# Shaping a minibinder against a Bdellovibrionales acetyltransferase

An isoleucine on one of the target's helices gathered a cluster of the binder's hydrophobic side chains around it. The target was an acetyltransferase from Bdellovibrionales, possibly a single domain of it, and its partner was a 90-residue minibinder. All structures and binding effects described here were computed, not measured.

Target sequence: MTTEYEFKTITTTDTLPIRQRVLKPHLRAEECVNPGDDLPTTFHFGLFISGNLVSVATFIQESHPAFSAGYPYRLRGMATDDSYRGQGLGQKLVRFGVEELKSRRCDLVWFNARIKAFPFYERLGFSFYGPLFDIKDIGPHKTMYKHLIPR

Starting binder: NYNYDYMAEIREFLREFRREFRRMERRRGLIDDALFDELEALLQAFEALVDNPNSSLEALIEAFRAYYKALDDAAGQAGVSIDGFAGDVQ

The binder's first and third helices lay against that isoleucine, Ile115, and its neighbours, while its C-terminal tail reached the target's strands. Each trial mutated the parent sequence, meaning the best binder so far.

## Trial 1: Y4L and R65Q

Binder Tyr4, in the N-terminal loop, rested on target Ile138 and Gly139, while Arg65 in helix 3 paired with target Glu122 and touched Phe128. As far as predicted binding went, Y4L with R65Q was strongly detrimental. Leu4 found no steady contact, and Gln65 offered Glu122 only a hydrogen bond. Both the lost packing and the lost charge may have mattered.

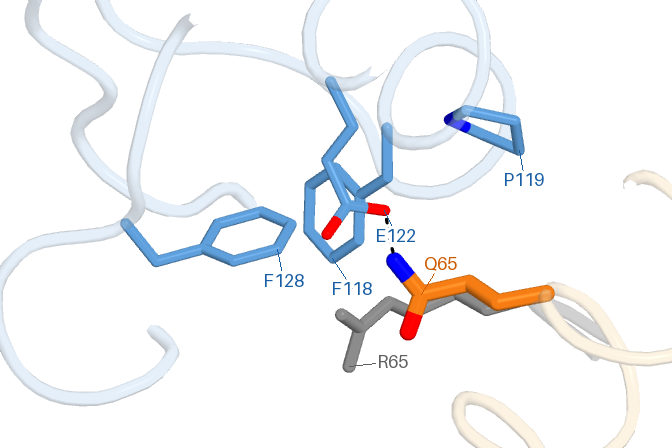
R65Q, with the old side chain gray, the new one orange, and target Phe118, Pro119, Glu122 and Phe128 blue. Here and below, any dashes link polar atoms that lie close in one sampled model; the text follows the consensus of the predictions, so the two can differ.

## Trial 2: I61S and D88L

Binder Ile61, in helix 3, nestled against target Ile115, Phe118 and Leu132, and the tail's Asp88 touched target Leu23. The binder was modified through I61S and D88L, and its predicted affinity fell sharply. Ser61 retained only Ile115, while Leu88 shifted to target Arg114 and Lys116. A small polar serine probably covered the hydrophobic patch poorly, though neither mutation was tested alone.

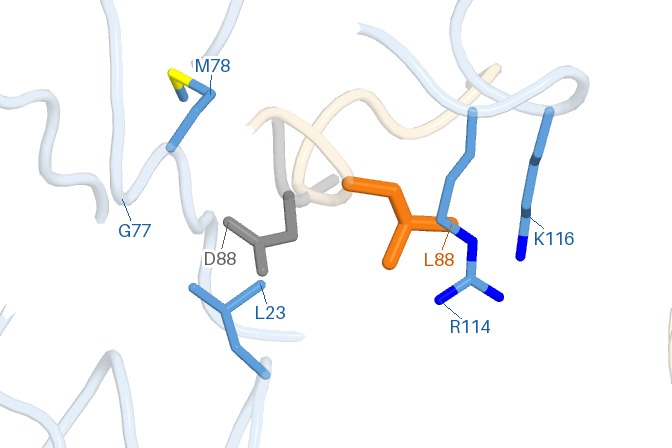
D88L beside target Leu23, Arg114 and Lys116.

## Trial 3: Y4M, Y6F, F64Y and A86K

Binder Tyr4 and Tyr6 covered target Ile138 to Pro140, Phe64 in helix 3 met target Ile115, Lys116 and Pro119, and the tail's Ala86 grazed target Ala117 and Phe120. The combined variant lost predicted affinity. Met4 came away, Phe6 added target Ile115, and Tyr64 hydrogen-bonded to the Lys116 backbone. Lys86 paired with target Asp82 but sat near target Arg85, so repulsion may have compounded the lost packing at position 4.

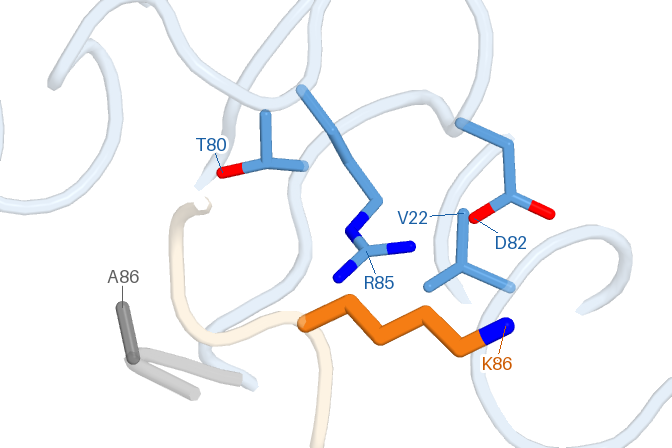
A86K near target Asp82 and Arg85, with the old binder laid onto the new pose.

## Trial 4: F13L, L57R, D72R and A86L

Binder Phe13, in helix 1, touched target Ile115 and Lys116, and Leu57 lay on target Ile115, Leu132 and Pro140. Binder Asp72 paired with target Arg123, while Ala86 made only glancing contact. For modelled binding, these mutations were severely detrimental. The complex could not be placed reliably, so no contacts explain the result. Arginines facing a hydrophobic patch and another arginine were plausible liabilities.

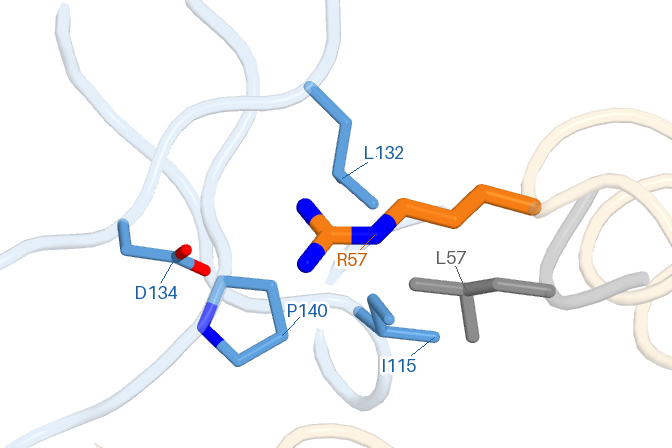
L57R with target Ile115, Leu132, Asp134 and Pro140.

## Trial 5: R65Q

Binder Arg65, the partner of target Glu122 and Phe128, was now replaced on its own. With R65Q, the binder's computed affinity fell. Gln65 leaned on target Phe118 and formed no salt bridge, suggesting that the charge pair was useful. The milder loss than in trial 1 implied that Y4L had done additional harm there.

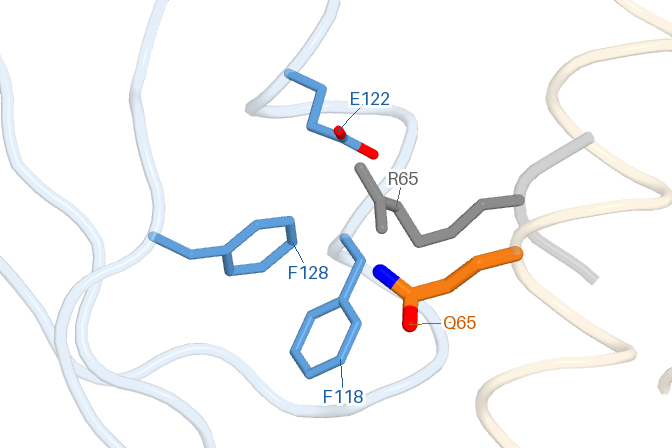
R65Q among target Phe118, Glu122 and Phe128.

## Trial 6: R65Y, Y68M, S81L and D88Y

Binder Arg65 paired with target Glu122, Tyr68 lay on target Pro119, Ser81 brushed target Gly86, and Asp88 met target Leu23. This variant lost much of its predicted affinity. Tyr65 spread over target Phe118, Pro119 and Phe128, Met68 kept Pro119, Leu81 reached target Gln87, and Tyr88 moved to target Arg114 and Lys116. The added packing apparently could not make up for the lost salt bridge or the rearranged tail.

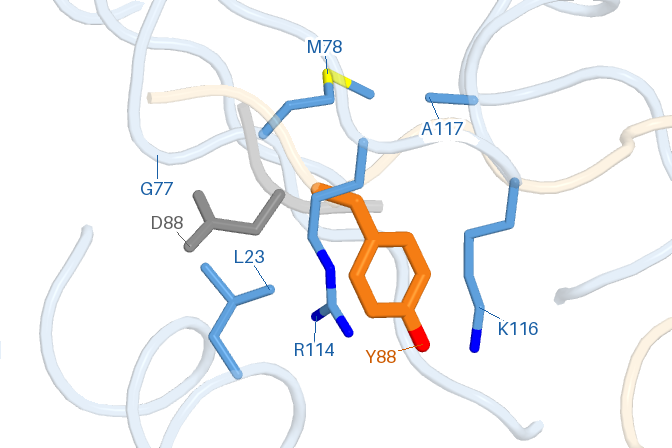
D88Y with target Leu23, Arg114, Lys116 and Ala117.

## Trial 7: D83R

Asp83, in the binder's tail, only skimmed target Gly86. As far as binding the target went, D83R was predicted to be beneficial, and it entered the parent sequence. Arg83 made no closer contact, but binder Asp88 gained a salt bridge to target Arg85. The benefit was therefore probably indirect, perhaps through how the acidic tail settled.

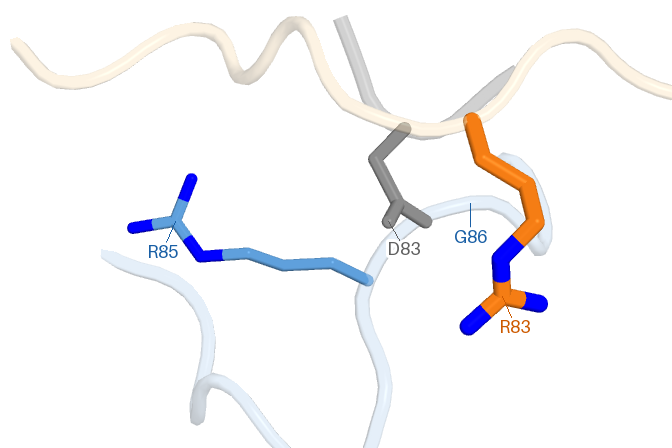
D83R beside target Arg85 and Gly86.

## Trial 8: F64W and Y68V

In the new parent sequence, Phe64 touched target Ile115 and Pro119, while Tyr68 lay on Pro119 and hydrogen-bonded to target Arg123. Once F64W and Y68V were introduced, expected affinity dropped steeply. Both replacements kept their packing partners, but Val68 lacked the hydrogen bond. Valine may have been too short, or tryptophan too bulky.

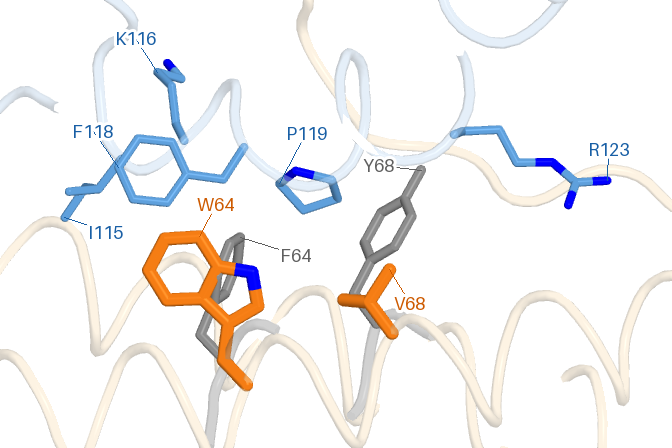
F64W and Y68V against target Ile115, Pro119 and Arg123.

## Trial 9: R65E, I82L, G87D and V89D

Binder Arg65 paired with target Glu122, Ile82 grazed target Gly86 and Arg123, and the Gly87 backbone bonded to target Tyr121. Binder Val89 sat among target Leu75, Met78, Phe111 and Tyr121, with backbone bonds to target Gly77 and Met78. The resulting variant suffered a large loss of predicted affinity. Leu82 changed little, but Glu65 faced a like charge, and both new aspartates scarcely reached the target. Repulsion and the cost of burying carboxylates were the likely causes.

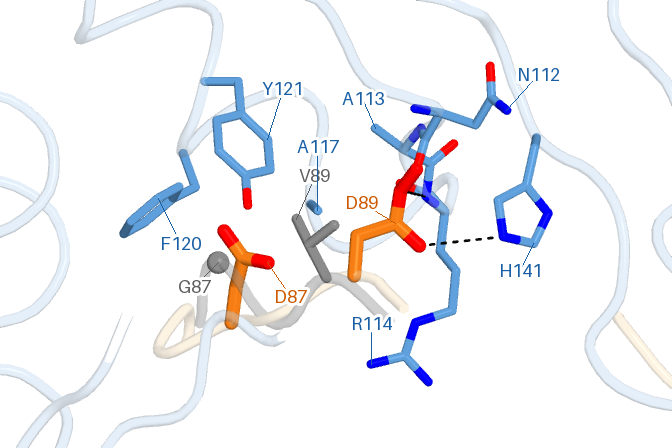
V89D and G87D near target Asn112, Arg114, Phe120 and Tyr121.

## Trial 10: F64I and A86F

Binder Phe64 covered target Ile115 and Pro119, and Ala86 rested on target Arg85. In terms of computed binding, F64I with A86F was detrimental. Ile64 hardly reached its partners, whereas Phe86 kept Arg85 and added target Lys116. Losing the ring at position 64 seemed the likelier cause.

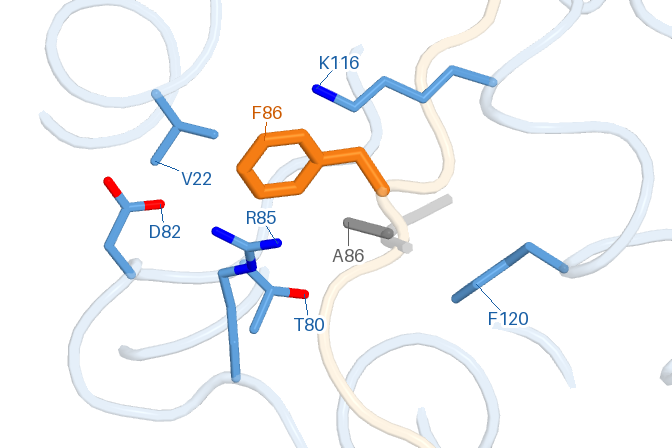
A86F with target Arg85, Lys116 and Phe120.

## Trial 11: E9L and F13V

In the binder's first helix, Glu9 formed a salt bridge with target Arg114, and Phe13 leaned on target Ile115 and Lys116. The helix was altered through E9L and F13V, and predicted affinity declined. Leu9 merely brushed Lys116, and Val13 had no lasting contact. A new bridge from binder Glu12 to Lys116 apparently did not compensate.

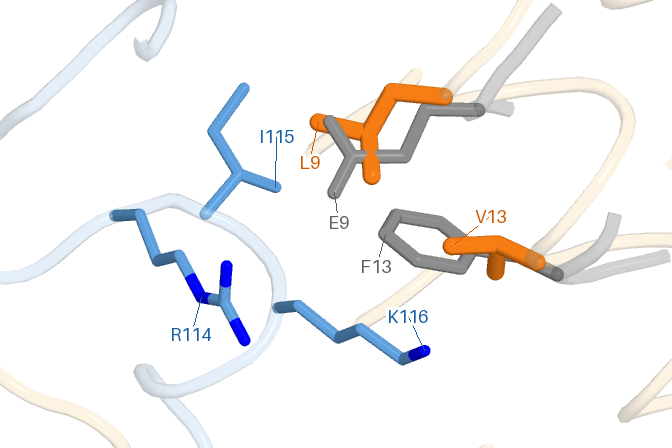
F13V and E9L opposite target Arg114, Ile115 and Lys116.

## Trial 12: Y4F, Y6L, F64Y and R65Y

Binder Tyr4 and Tyr6 lay along target Ile138 to Pro140, Phe64 on target Ile115 and Pro119, and Arg65 against target Glu122 and Phe128. This variant lost a great deal of modelled affinity. Phe4 disengaged, Leu6 kept Pro140, Tyr64 traded Ile115 for target Lys116, and Tyr65 replaced the salt bridge with a hydrogen bond. That even phenylalanine let go hinted at a role for the Tyr4 hydroxyl, though the other mutations confounded this.

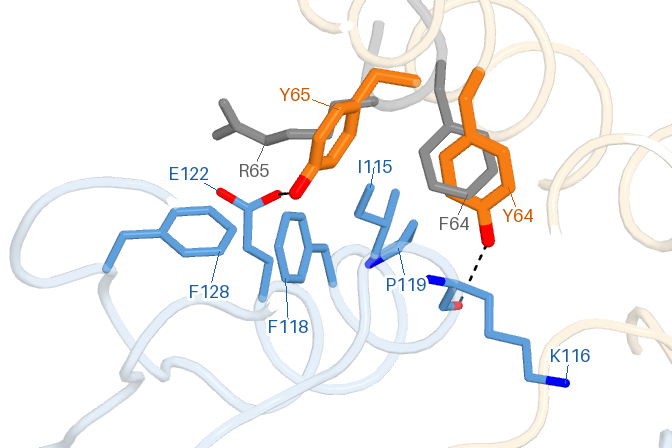
R65Y and F64Y with target Ile115, Lys116, Pro119 and Glu122.

## Trial 13: Y6V, R65K, A86D and Q90D

Binder Tyr6 touched target Pro140, Arg65 paired with target Glu122, and Ala86 met target Arg85. The terminal Gln90 lay on target Ile138, its backbone bonded to target Asn34 and Gly77. For predicted binding, the set was beneficial, and all four mutations were carried forward. Val6 kept Pro140 and Lys65 kept the salt bridge, while Asp86 and Asp90 paired with target Arg85 and Arg114, respectively. Binder Asp73 also engaged target Arg123. Better charge matching probably helped, although no single mutation could be credited.

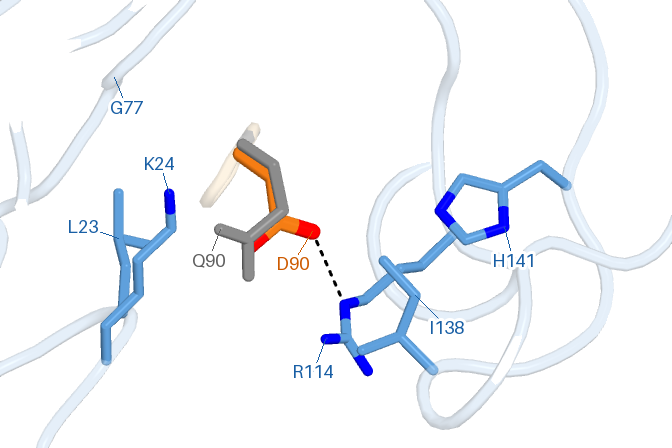
Q90D near target Gly77, Arg114 and Ile138.

## Trial 14: D73S and V89E

Binder Asp73 paired with target Arg123, and Val89 occupied the pocket of target Leu75, Met78, Phe111 and Tyr121. The binder was changed through D73S and V89E, and its computed affinity fell sharply. Ser73 lost contact. Glu89 kept its backbone bonds but turned to target Arg114, whose bridge to binder Asp90 disappeared. As in trial 9, an acid seemed ill suited to this pocket.

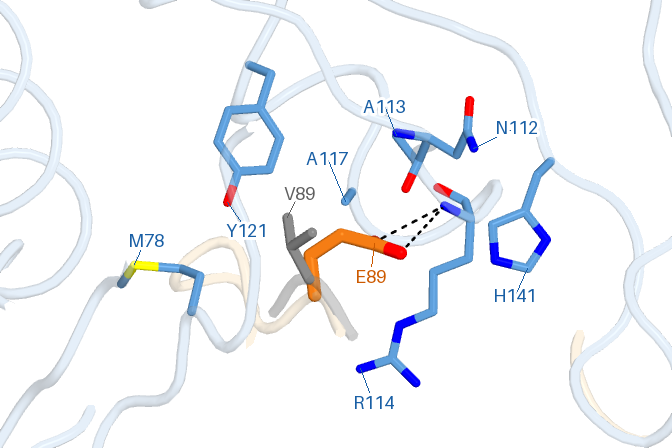
V89E with target Met78, Ala113, Arg114 and Tyr121.

## Trial 15: K69F and D88Q

Binder Lys69, in helix 3, paired with target Glu122, while Asp88 touched target Leu23 and bridged to target Arg85. The K69F and D88Q variant gained predicted affinity and became the parent sequence. Phe69 lay across target Pro119, Glu122 and Arg123. Gln88 contacted target Val22 and Leu23 and hydrogen-bonded to target Lys116. Broader packing may have outweighed the surrendered salt bridges, particularly as binder Lys65 still served Glu122.

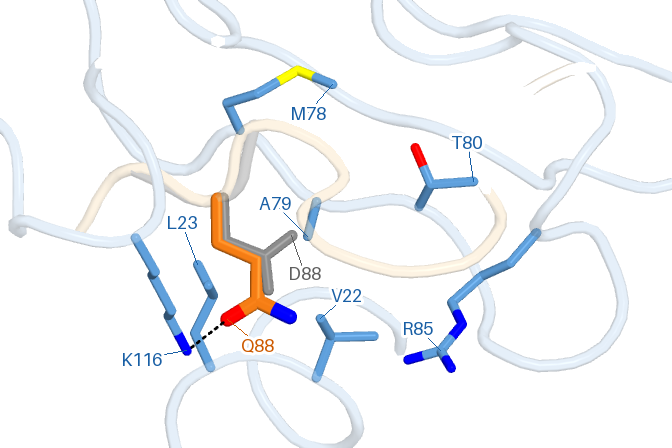
D88Q among target Val22, Leu23, Arg85 and Lys116.

## The final design and what the target favored

The best design came from trial 15 and was predicted to bind far better than the start. It carried Y6V, R65K, K69F, D83R, A86D, D88Q and Q90D.

Final binder: NYNYDVMAEIREFLREFRREFRRMERRRGLIDDALFDELEALLQAFEALVDNPNSSLEALIEAFKAYYFALDDAAGQAGVSIRGFDGQVD

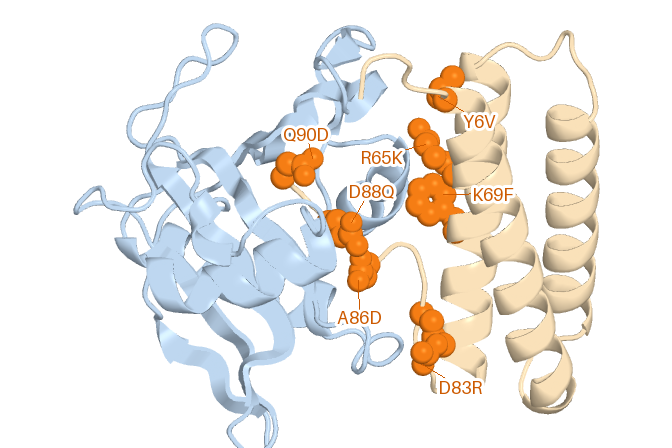
The final complex, with the target pale blue, the binder pale orange and the changed side chains as orange spheres.

The predictions favored a hydrophobic face, built from binder Phe13, Leu57, Ile61, Phe64, Tyr68 and Phe69, over target Ile115, Phe118, Pro119 and Leu132. Binder Tyr4 held the target strand around Ile138, while position 6 accepted valine. In the tail, they favored a hydrophobic Val89 with its backbone paired to the target strand, alongside Gln88 and Arg83.

Around this core they favored complementary charges: a positive side chain at binder position 65 for target Glu122, and acids at 72 and 73 for target Arg123, at 86 for target Arg85, and at 90 for target Arg114.

They disfavored variants with an acid at binder position 89, no positive charge at 65, a replacement for Tyr4 or Phe64, or smaller side chains on the hydrophobic face. Only R65Q and D83R were tested alone, so the other preferences remained inferences from combined mutations.